# Fitting a nanobody to a bacterial polymer-forming cytoskeletal protein

A surface built largely of beta strands, with isoleucines lying among charged and amide side chains, poses a chemical problem: a binder must cover the nonpolar groups without leaving their polar neighbours cut off from both water and partners. The target here, a polymer-forming cytoskeletal protein from bacteria, presents such a surface.

Target sequence: MSRIDSSSPRTAMITDQVEIKGTLAFDGSLEFNGIFEGEIISQGTLTIGSEAVIKAEIQAAKVIIRGKVQGNIIATESVEVCDKAELFGDVQTAKFIVAEAAVFRGRSDPIDGKSAAPEFAPVFRRLTPAPKSR

Starting nanobody (VHH) sequence: QVQLVESGGGLVQAGGSLRLSCAASGSISEFRIAGWYRQAPGKQRELVAAINSYGIPNYADSVKGRFTISRDNAKNTVYLQMNSLKPGDTAVYYCNLWGRSGGRSHSYWGQGTQVTVSS

Co-folded model of the target and the binder:
Amino acid sequence: MSRIDSSSPRTAMITDQVEIKGTLAFDGSLEFNGIFEGEIISQGTLTIGSEAVIKAEIQAAKVIIRGKVQGNIIATESVEVCDKAELFGDVQTAKFIVAEAAVFRGRSDPIDGKSAAPEFAPVFRRLTPAPKSR
Amino acid sequence: QVQLVESGGGLVQAGGSLRLSCAASGSISEFRIAGWYRQAPGKQRELVAAINSYGIPNYADSVKGRFTISRDNAKNTVYLQMNSLKPGDTAVYYCNLWGRSGGRSHSYWGQGTQVTVSS
Repeated sequence: MSRIDSSSPRTAMITDQVEIKGTLAFDGSLEFNGIFEGEIISQGTLTIGSEAVIKAEIQAAKVIIRGKVQGNIIATESVEVCDKAELFGDVQTAKFIVAEAAVFRGRSDPIDGKSAAPEFAPVFRRLTPAPKSR
Repeated sequence: QVQLVESGGGLVQAGGSLRLSCAASGSISEFRIAGWYRQAPGKQRELVAAINSYGIPNYADSVKGRFTISRDNAKNTVYLQMNSLKPGDTAVYYCNLWGRSGGRSHSYWGQGTQVTVSS
């Protein structure tokens, strides 16, 4: 790819040959395709590519996940977990989209300012004791 | 259990300043990303400023150069210094803090503090 369409928003790209530990802060849009551990902060859009492996606390406006994420996300506009993507962690956002073939394990809450979330695992809940009938 | 206590809101004339504080109480073993969000009536809650565990801040475009976020990890407290306030800054301001309790990361929200900027 030798030229970016000038009518589109600019997107920075970090390739799959990169591994970073620490803090990533950016404006605008970033596509991350490498390995990352730490914290990510932006007022813009983070796209996590299909080859990316992320262990991070993430704050952004939009987060698009095509790869693997372990960590928690606050996204003021949206989080999308695309097909075959994996997200393990809690999400707070205005709009949460999980594709049919995605894996999501965690809590999903709207951004509404409620107090601390419960401390229990989100995957299984206890049911009432087995009924004596049937 | 963690509770967040916000303070510093109020009524101020345009061009004025306020300093918001958010103190976390209770058992929190790590003080991670924290931030201030705001919500005006009928509007979606928006991020105003965030600060990570290393002290690196991030700001909404509408407040850059006017607002400063900071944190005191020893007191589990986050501050927002708001200068050159405008009527458009009128909103309920909410503190958000990520922390660990019982081996899991949790997000905590305050109850909000009203900021009103009169013209």

All structures are computed, and each change in binding reflects a model's assessment of the interface, not a measurement. Numbering is sequential along each chain rather than by an antibody scheme. Each variant is made from, and compared with, the working design, meaning the best nanobody so far.

## Across the three binding loops

Is a variant with alanine 50 to valine and serine 53 to lysine in CDR2, plus tyrosine 108 to alanine in CDR3, better, worse or tied?

Prediction: Worse. Neither it nor the starting nanobody is placed reliably on the target, so contacts cannot explain the loss.

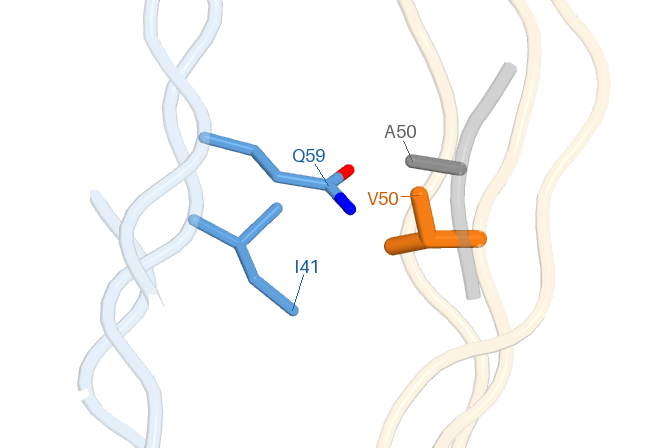
Alanine 50 to valine, with the old side chain gray, the new one orange, and target Ile41 and Gln59 blue. These views use one predicted model apiece and draw its polar contacts as dashes; a bond that most other predictions lack is treated as absent in the text.

Does isoleucine 33 to tyrosine, in CDR1, damage the interface?

Prediction: Yes, binding likely suffers. Tyrosine is larger and more polar, but with both poses uncertain, neither property can be blamed.

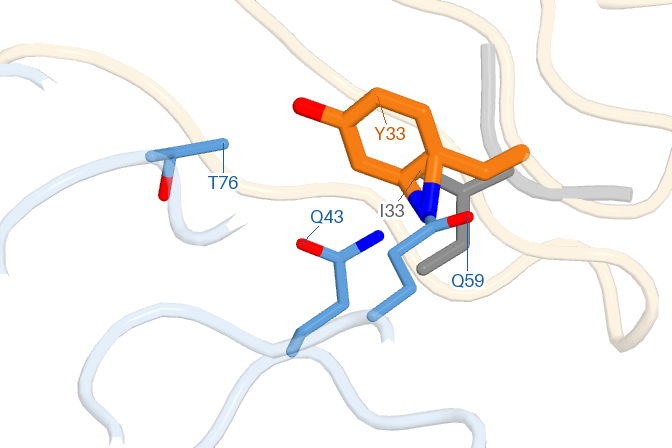
Isoleucine 33 to tyrosine with target Gln43, Gln59 and Thr76, the old binder superimposed on the new pose.

Does arginine 104 to glutamate, in CDR3, compromise recognition of the target?

Prediction: Yes, recognition is compromised. The substitution reverses a charge, though no dependable pose shows what that charge faces.

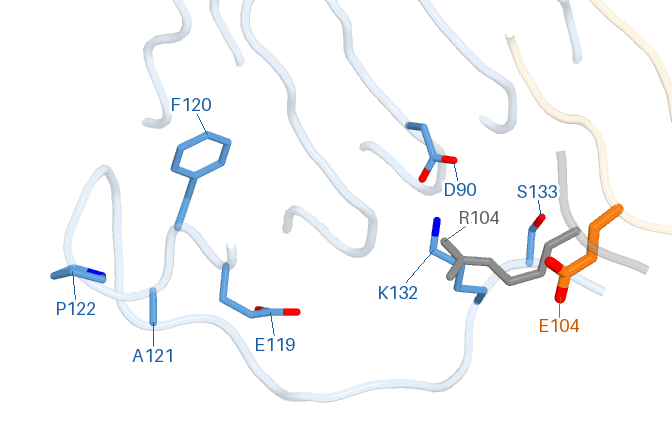
Arginine 104 to glutamate, with target residues including Asp90, Glu119 and Lys132.

How does a variant rank with isoleucine 33 to histidine in CDR1, plus asparagine 96 to methionine and serine 105 to asparagine in CDR3?

Prediction: Worse. The placement remains uncertain, and the three effects cannot be separated.

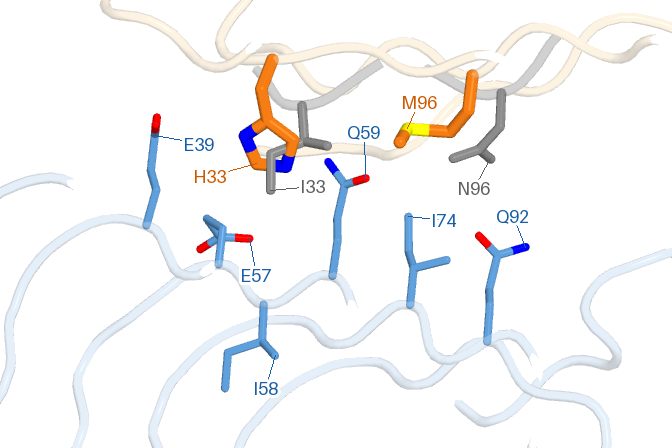
Isoleucine 33 to histidine and asparagine 96 to methionine, with target residues including Glu57, Ile74 and Gln92.

Is the interface harmed by arginine 32 to glycine, in CDR1?

Prediction: Yes, binding is expected to weaken. Glycine removes a positive charge and may loosen the loop, but no reliable contacts support either explanation.

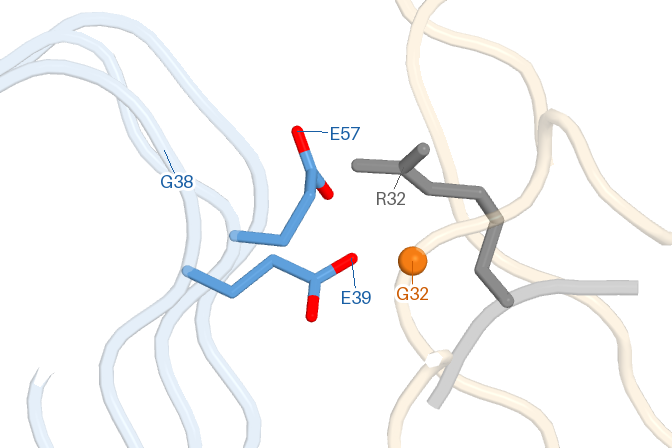
Arginine 32 to glycine, with target Gly38, Glu39 and Glu57.

Does arginine 104 to tyrosine, in CDR3, impair recognition?

Prediction: Yes, recognition is impaired. An aromatic ring, like the earlier acid, falls short of arginine in this background, for reasons the uncertain poses leave open.

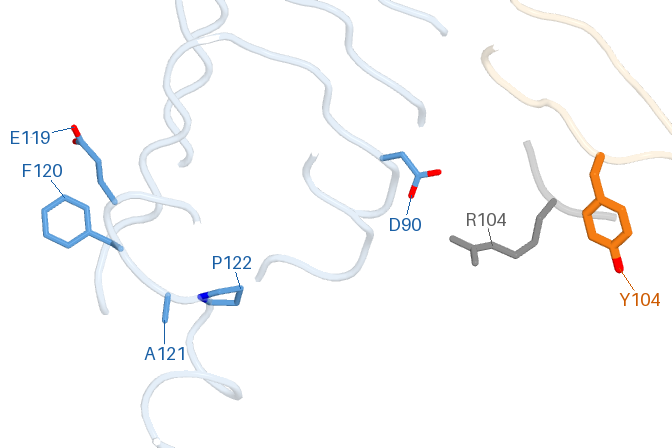
Arginine 104 to tyrosine, with target residues including Asp90, Phe120 and Pro122.

Better, worse or tied: serine 105 to glutamate with tyrosine 108 to phenylalanine, both in CDR3?

Prediction: Worse. The loop gains an acid and loses the ring's hydroxyl, with no trustworthy pose to show which matters.

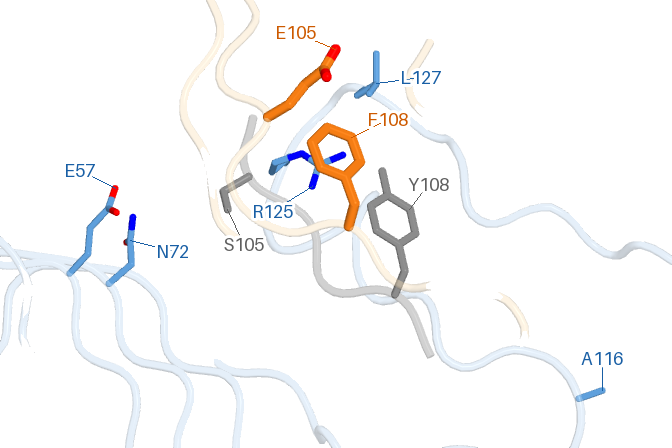
Serine 105 to glutamate and tyrosine 108 to phenylalanine, with target residues including Glu57, Asn72 and Arg125.

Do alanine 34 to serine in CDR1, serine 53 to methionine in CDR2 and serine 107 to asparagine in CDR3 together damage the interface?

Prediction: Yes, binding likely declines. All three loops change at once, and their contacts remain unresolved.

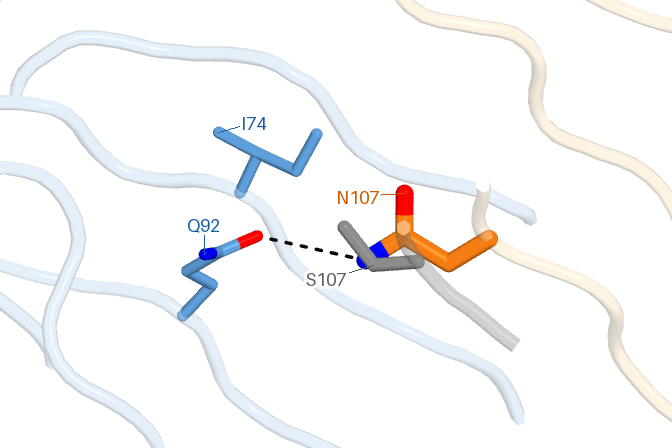
Serine 107 to asparagine, with target Ile74 and Gln92.

Is recognition compromised by arginine 32 to histidine in CDR1 with asparagine 96 to isoleucine in CDR3?

Prediction: Yes, it is. Both variants lacking the binder's Arg32 lose ground, which suggests a useful arginine, but the pose is uncertain and position 96 may contribute.

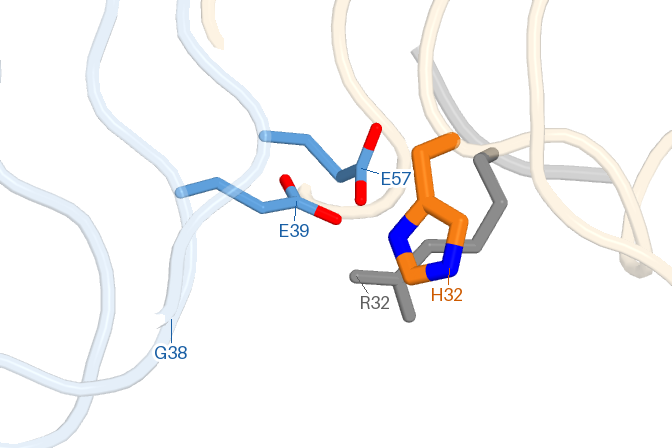
Arginine 32 to histidine, with target Gly38, Glu39 and Glu57.

Where does a variant rank with tyrosine 59 to tryptophan in CDR2, plus serine 105 to glycine and tyrosine 108 to tryptophan in CDR3?

Prediction: Worse. Larger rings and a more flexible backbone yield no settled placement to interpret.

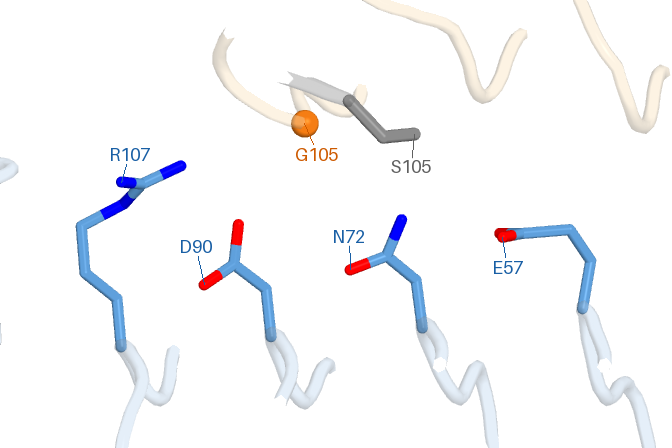
Serine 105 to glycine, with target Glu57, Asn72, Asp90 and Arg107.

## The base of CDR3, and CDR2

Does asparagine 96 to tyrosine, in CDR3, hurt the interface?

Prediction: Yes, binding likely suffers. The ring may be too bulky for this position, although no firm pose confirms it.

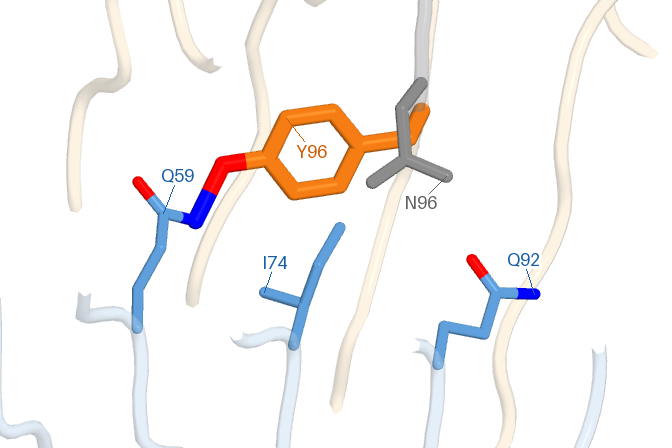
Asparagine 96 to tyrosine, with target Gln59, Ile74 and Gln92.

Does alanine 50 to glutamate, in CDR2, compromise recognition?

Prediction: Yes, recognition deteriorates. A methyl group gives way to a longer, charged side chain whose partners cannot be assigned. The starting nanobody remains the working design.

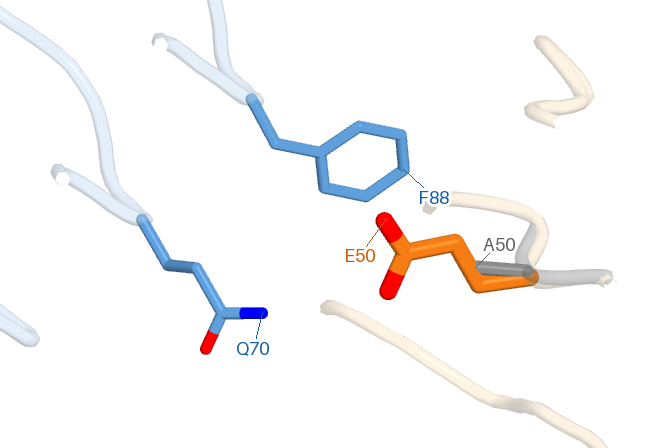
Alanine 50 to glutamate with target Gln70 and Phe88, the old binder superimposed on the new pose.

Is tyrosine 54 to glutamate, in CDR2, better, worse or tied?

Prediction: Better. The nanobody now takes a definite position on the target, yet its Glu54 makes no consistent contact there, so the contacts do not explain the gain. This variant becomes the working design.

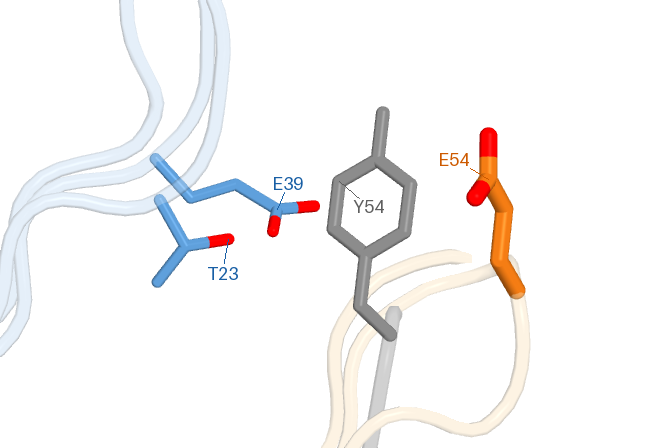
Tyrosine 54 to glutamate, with target Thr23 and Glu39.

Do asparagine 58 to valine in CDR2 and tryptophan 98 to phenylalanine in CDR3 damage the interface?

Prediction: No, binding likely benefits greatly. The binder's Asn58 rests against target Ile41, and Val58 keeps that contact while also reaching Ser42. The binder's Phe98 lies against target Asn72, Ile73 and Ile74, as the tryptophan does. Elsewhere, binder Asp61 gains a hydrogen bond to target Gln43.

Valine plausibly suits an isoleucine neighbour better than a polar amide does, and the smaller ring may settle more easily against the strand. Neither substitution is tested alone, so the gain belongs to the pair, and both are carried forward.

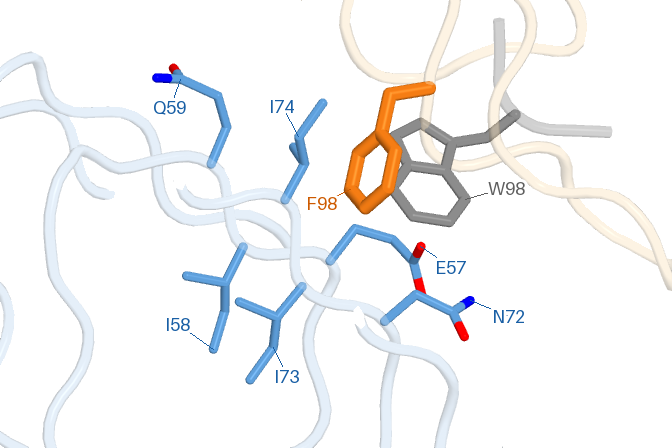
Tryptophan 98 to phenylalanine, with target residues including Asn72, Ile73 and Ile74.

Does asparagine 96 to leucine, in CDR3, impair recognition?

Prediction: No, recognition is about the same. The binder's Asn96 only grazes target Ile74 and Gln92, whereas Leu96 sits against Ile74, and binder Arg32 gains contact with target Glu39. Leucine is near asparagine in size and appears to fit, but the added nonpolar contact brings no clear advantage. The working design keeps asparagine.

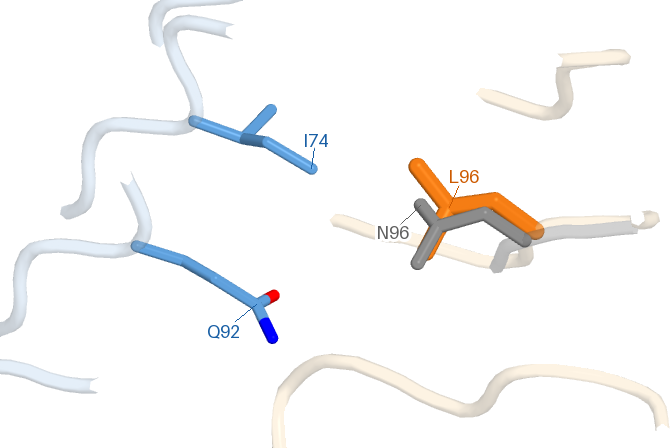
Asparagine 96 to leucine, with target Ile74 and Gln92.

Better, worse or tied: asparagine 96 to aspartate?

Prediction: Far worse. The light contact with target Ile74 and Gln92 gives way to a complex that can no longer be modelled reliably. Aspartate has nearly the shape of asparagine, and neutral leucine is tolerated, so the likely cost is a charge partly shielded from water beside the target's isoleucine. Asparagine stays.

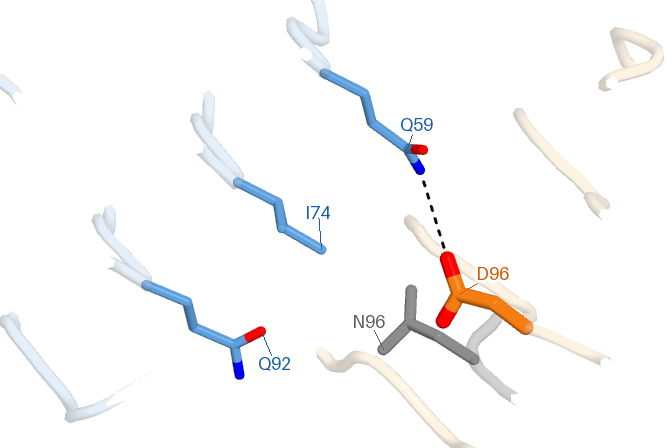
Asparagine 96 to aspartate, with target Gln59, Ile74 and Gln92.

## The middle of CDR2 and CDR3

Is the interface harmed by asparagine 52 to serine and isoleucine 56 to valine in CDR2, together with arginine 104 to glutamate in CDR3?

Prediction: No, binding is expected to improve. The binder's Asn52 hydrogen-bonds to target Thr23 and Glu39, while Ser52 simply rests against Thr23. Val56 retains the isoleucine's contact with that threonine. Binder Glu54 now hydrogen-bonds to target Thr23, and binder Arg32 meets target Glu39. In CDR3, Arg104 only brushes target Asp90, whereas Glu104 makes a backbone hydrogen bond with target Arg107.

The smaller CDR2 side chains may let their neighbours approach the target. Glutamate 104 is unfavourable alone in the starting nanobody, so either its effect depends on the background or its companions outweigh it. All three substitutions enter the working design.

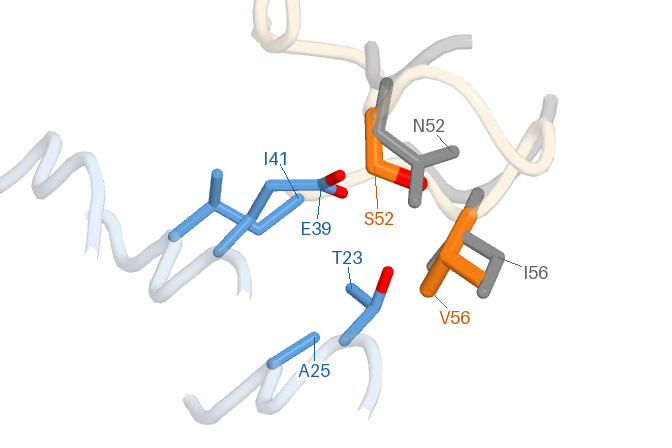
Asparagine 52 to serine and isoleucine 56 to valine, with target Thr23, Ala25, Glu39 and Ile41.

Do serine 53 to lysine in CDR2 and glutamate 104 to glutamine in CDR3 compromise recognition?

Prediction: No, recognition is essentially unaffected. Binder position 53 loses its hydrogen bond to target Glu39, position 104 loses its backbone hydrogen bond with target Arg107, and neither new residue finds a lasting partner. The contacts do not account for the tie, which suggests that these bonds are dispensable or that their loss is offset. Neither substitution is kept.

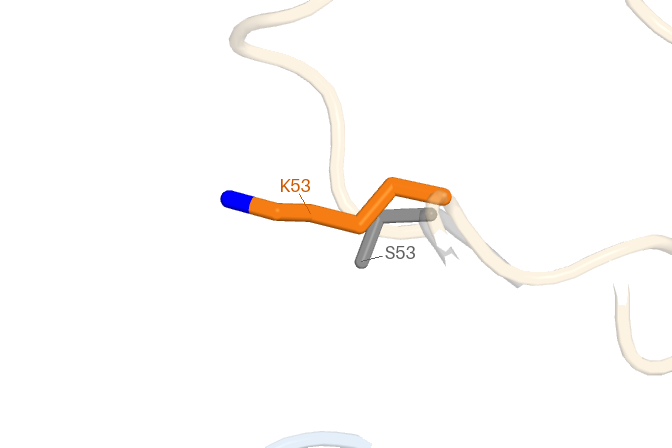
Serine 53 to lysine, the old binder superimposed on the new pose, with no target residue near enough to draw.

## The whole interface

The best design carries asparagine 52 to serine, tyrosine 54 to glutamate, isoleucine 56 to valine, asparagine 58 to valine, tryptophan 98 to phenylalanine and arginine 104 to glutamate. Its predicted binding is far better than the starting nanobody's, and its interface is modelled with confidence.

Final sequence: QVQLVESGGGLVQAGGSLRLSCAASGSISEFRIAGWYRQAPGKQRELVAAISSEGVPVYADSVKGRFTISRDNAKNTVYLQMNSLKPGDTAVYYCNLFGRSGGESHSYWGQGTQVTVSS

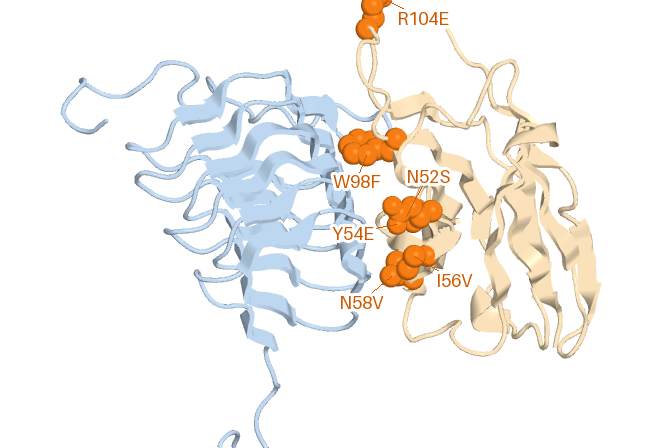
The final complex, with the target pale blue, the binder pale orange and side chains that differ from the start as orange spheres.

The predictions favor moderately sized nonpolar side chains over the target's isoleucines. Binder Val58 on target Ile41 and binder Phe98 on target Ile73 and Ile74 arrive together in the largest gain. The binder's Ile33 and framework Trp109 extend this cover over target Ile41, Ile74 and Ile111.

Around that patch, the modelled interface pairs polar groups. Binder Arg32 and Lys64 form salt bridges with target Glu39 and Asp27, respectively, while binder Asp61, His106 and Ser107 hydrogen-bond to target Gln43, Asn72 and Gln92, in that order. Most of these pairings are not tested individually. In CDR2, the predictions favor glutamate over tyrosine at 54 and, as part of a combined change, small residues at 52 and 56 beside target Thr23. Binder positions 53 and 104 appear more forgiving in the final background.

Binder position 96 fares best with a neutral, medium-sized side chain such as asparagine or leucine, and aspartate there is the clearest thing to avoid. Judged only in the uncertainly placed starting nanobody, the predictions also disfavor tyrosine at 33, 96 or 104, glycine at 32 and glutamate at 50.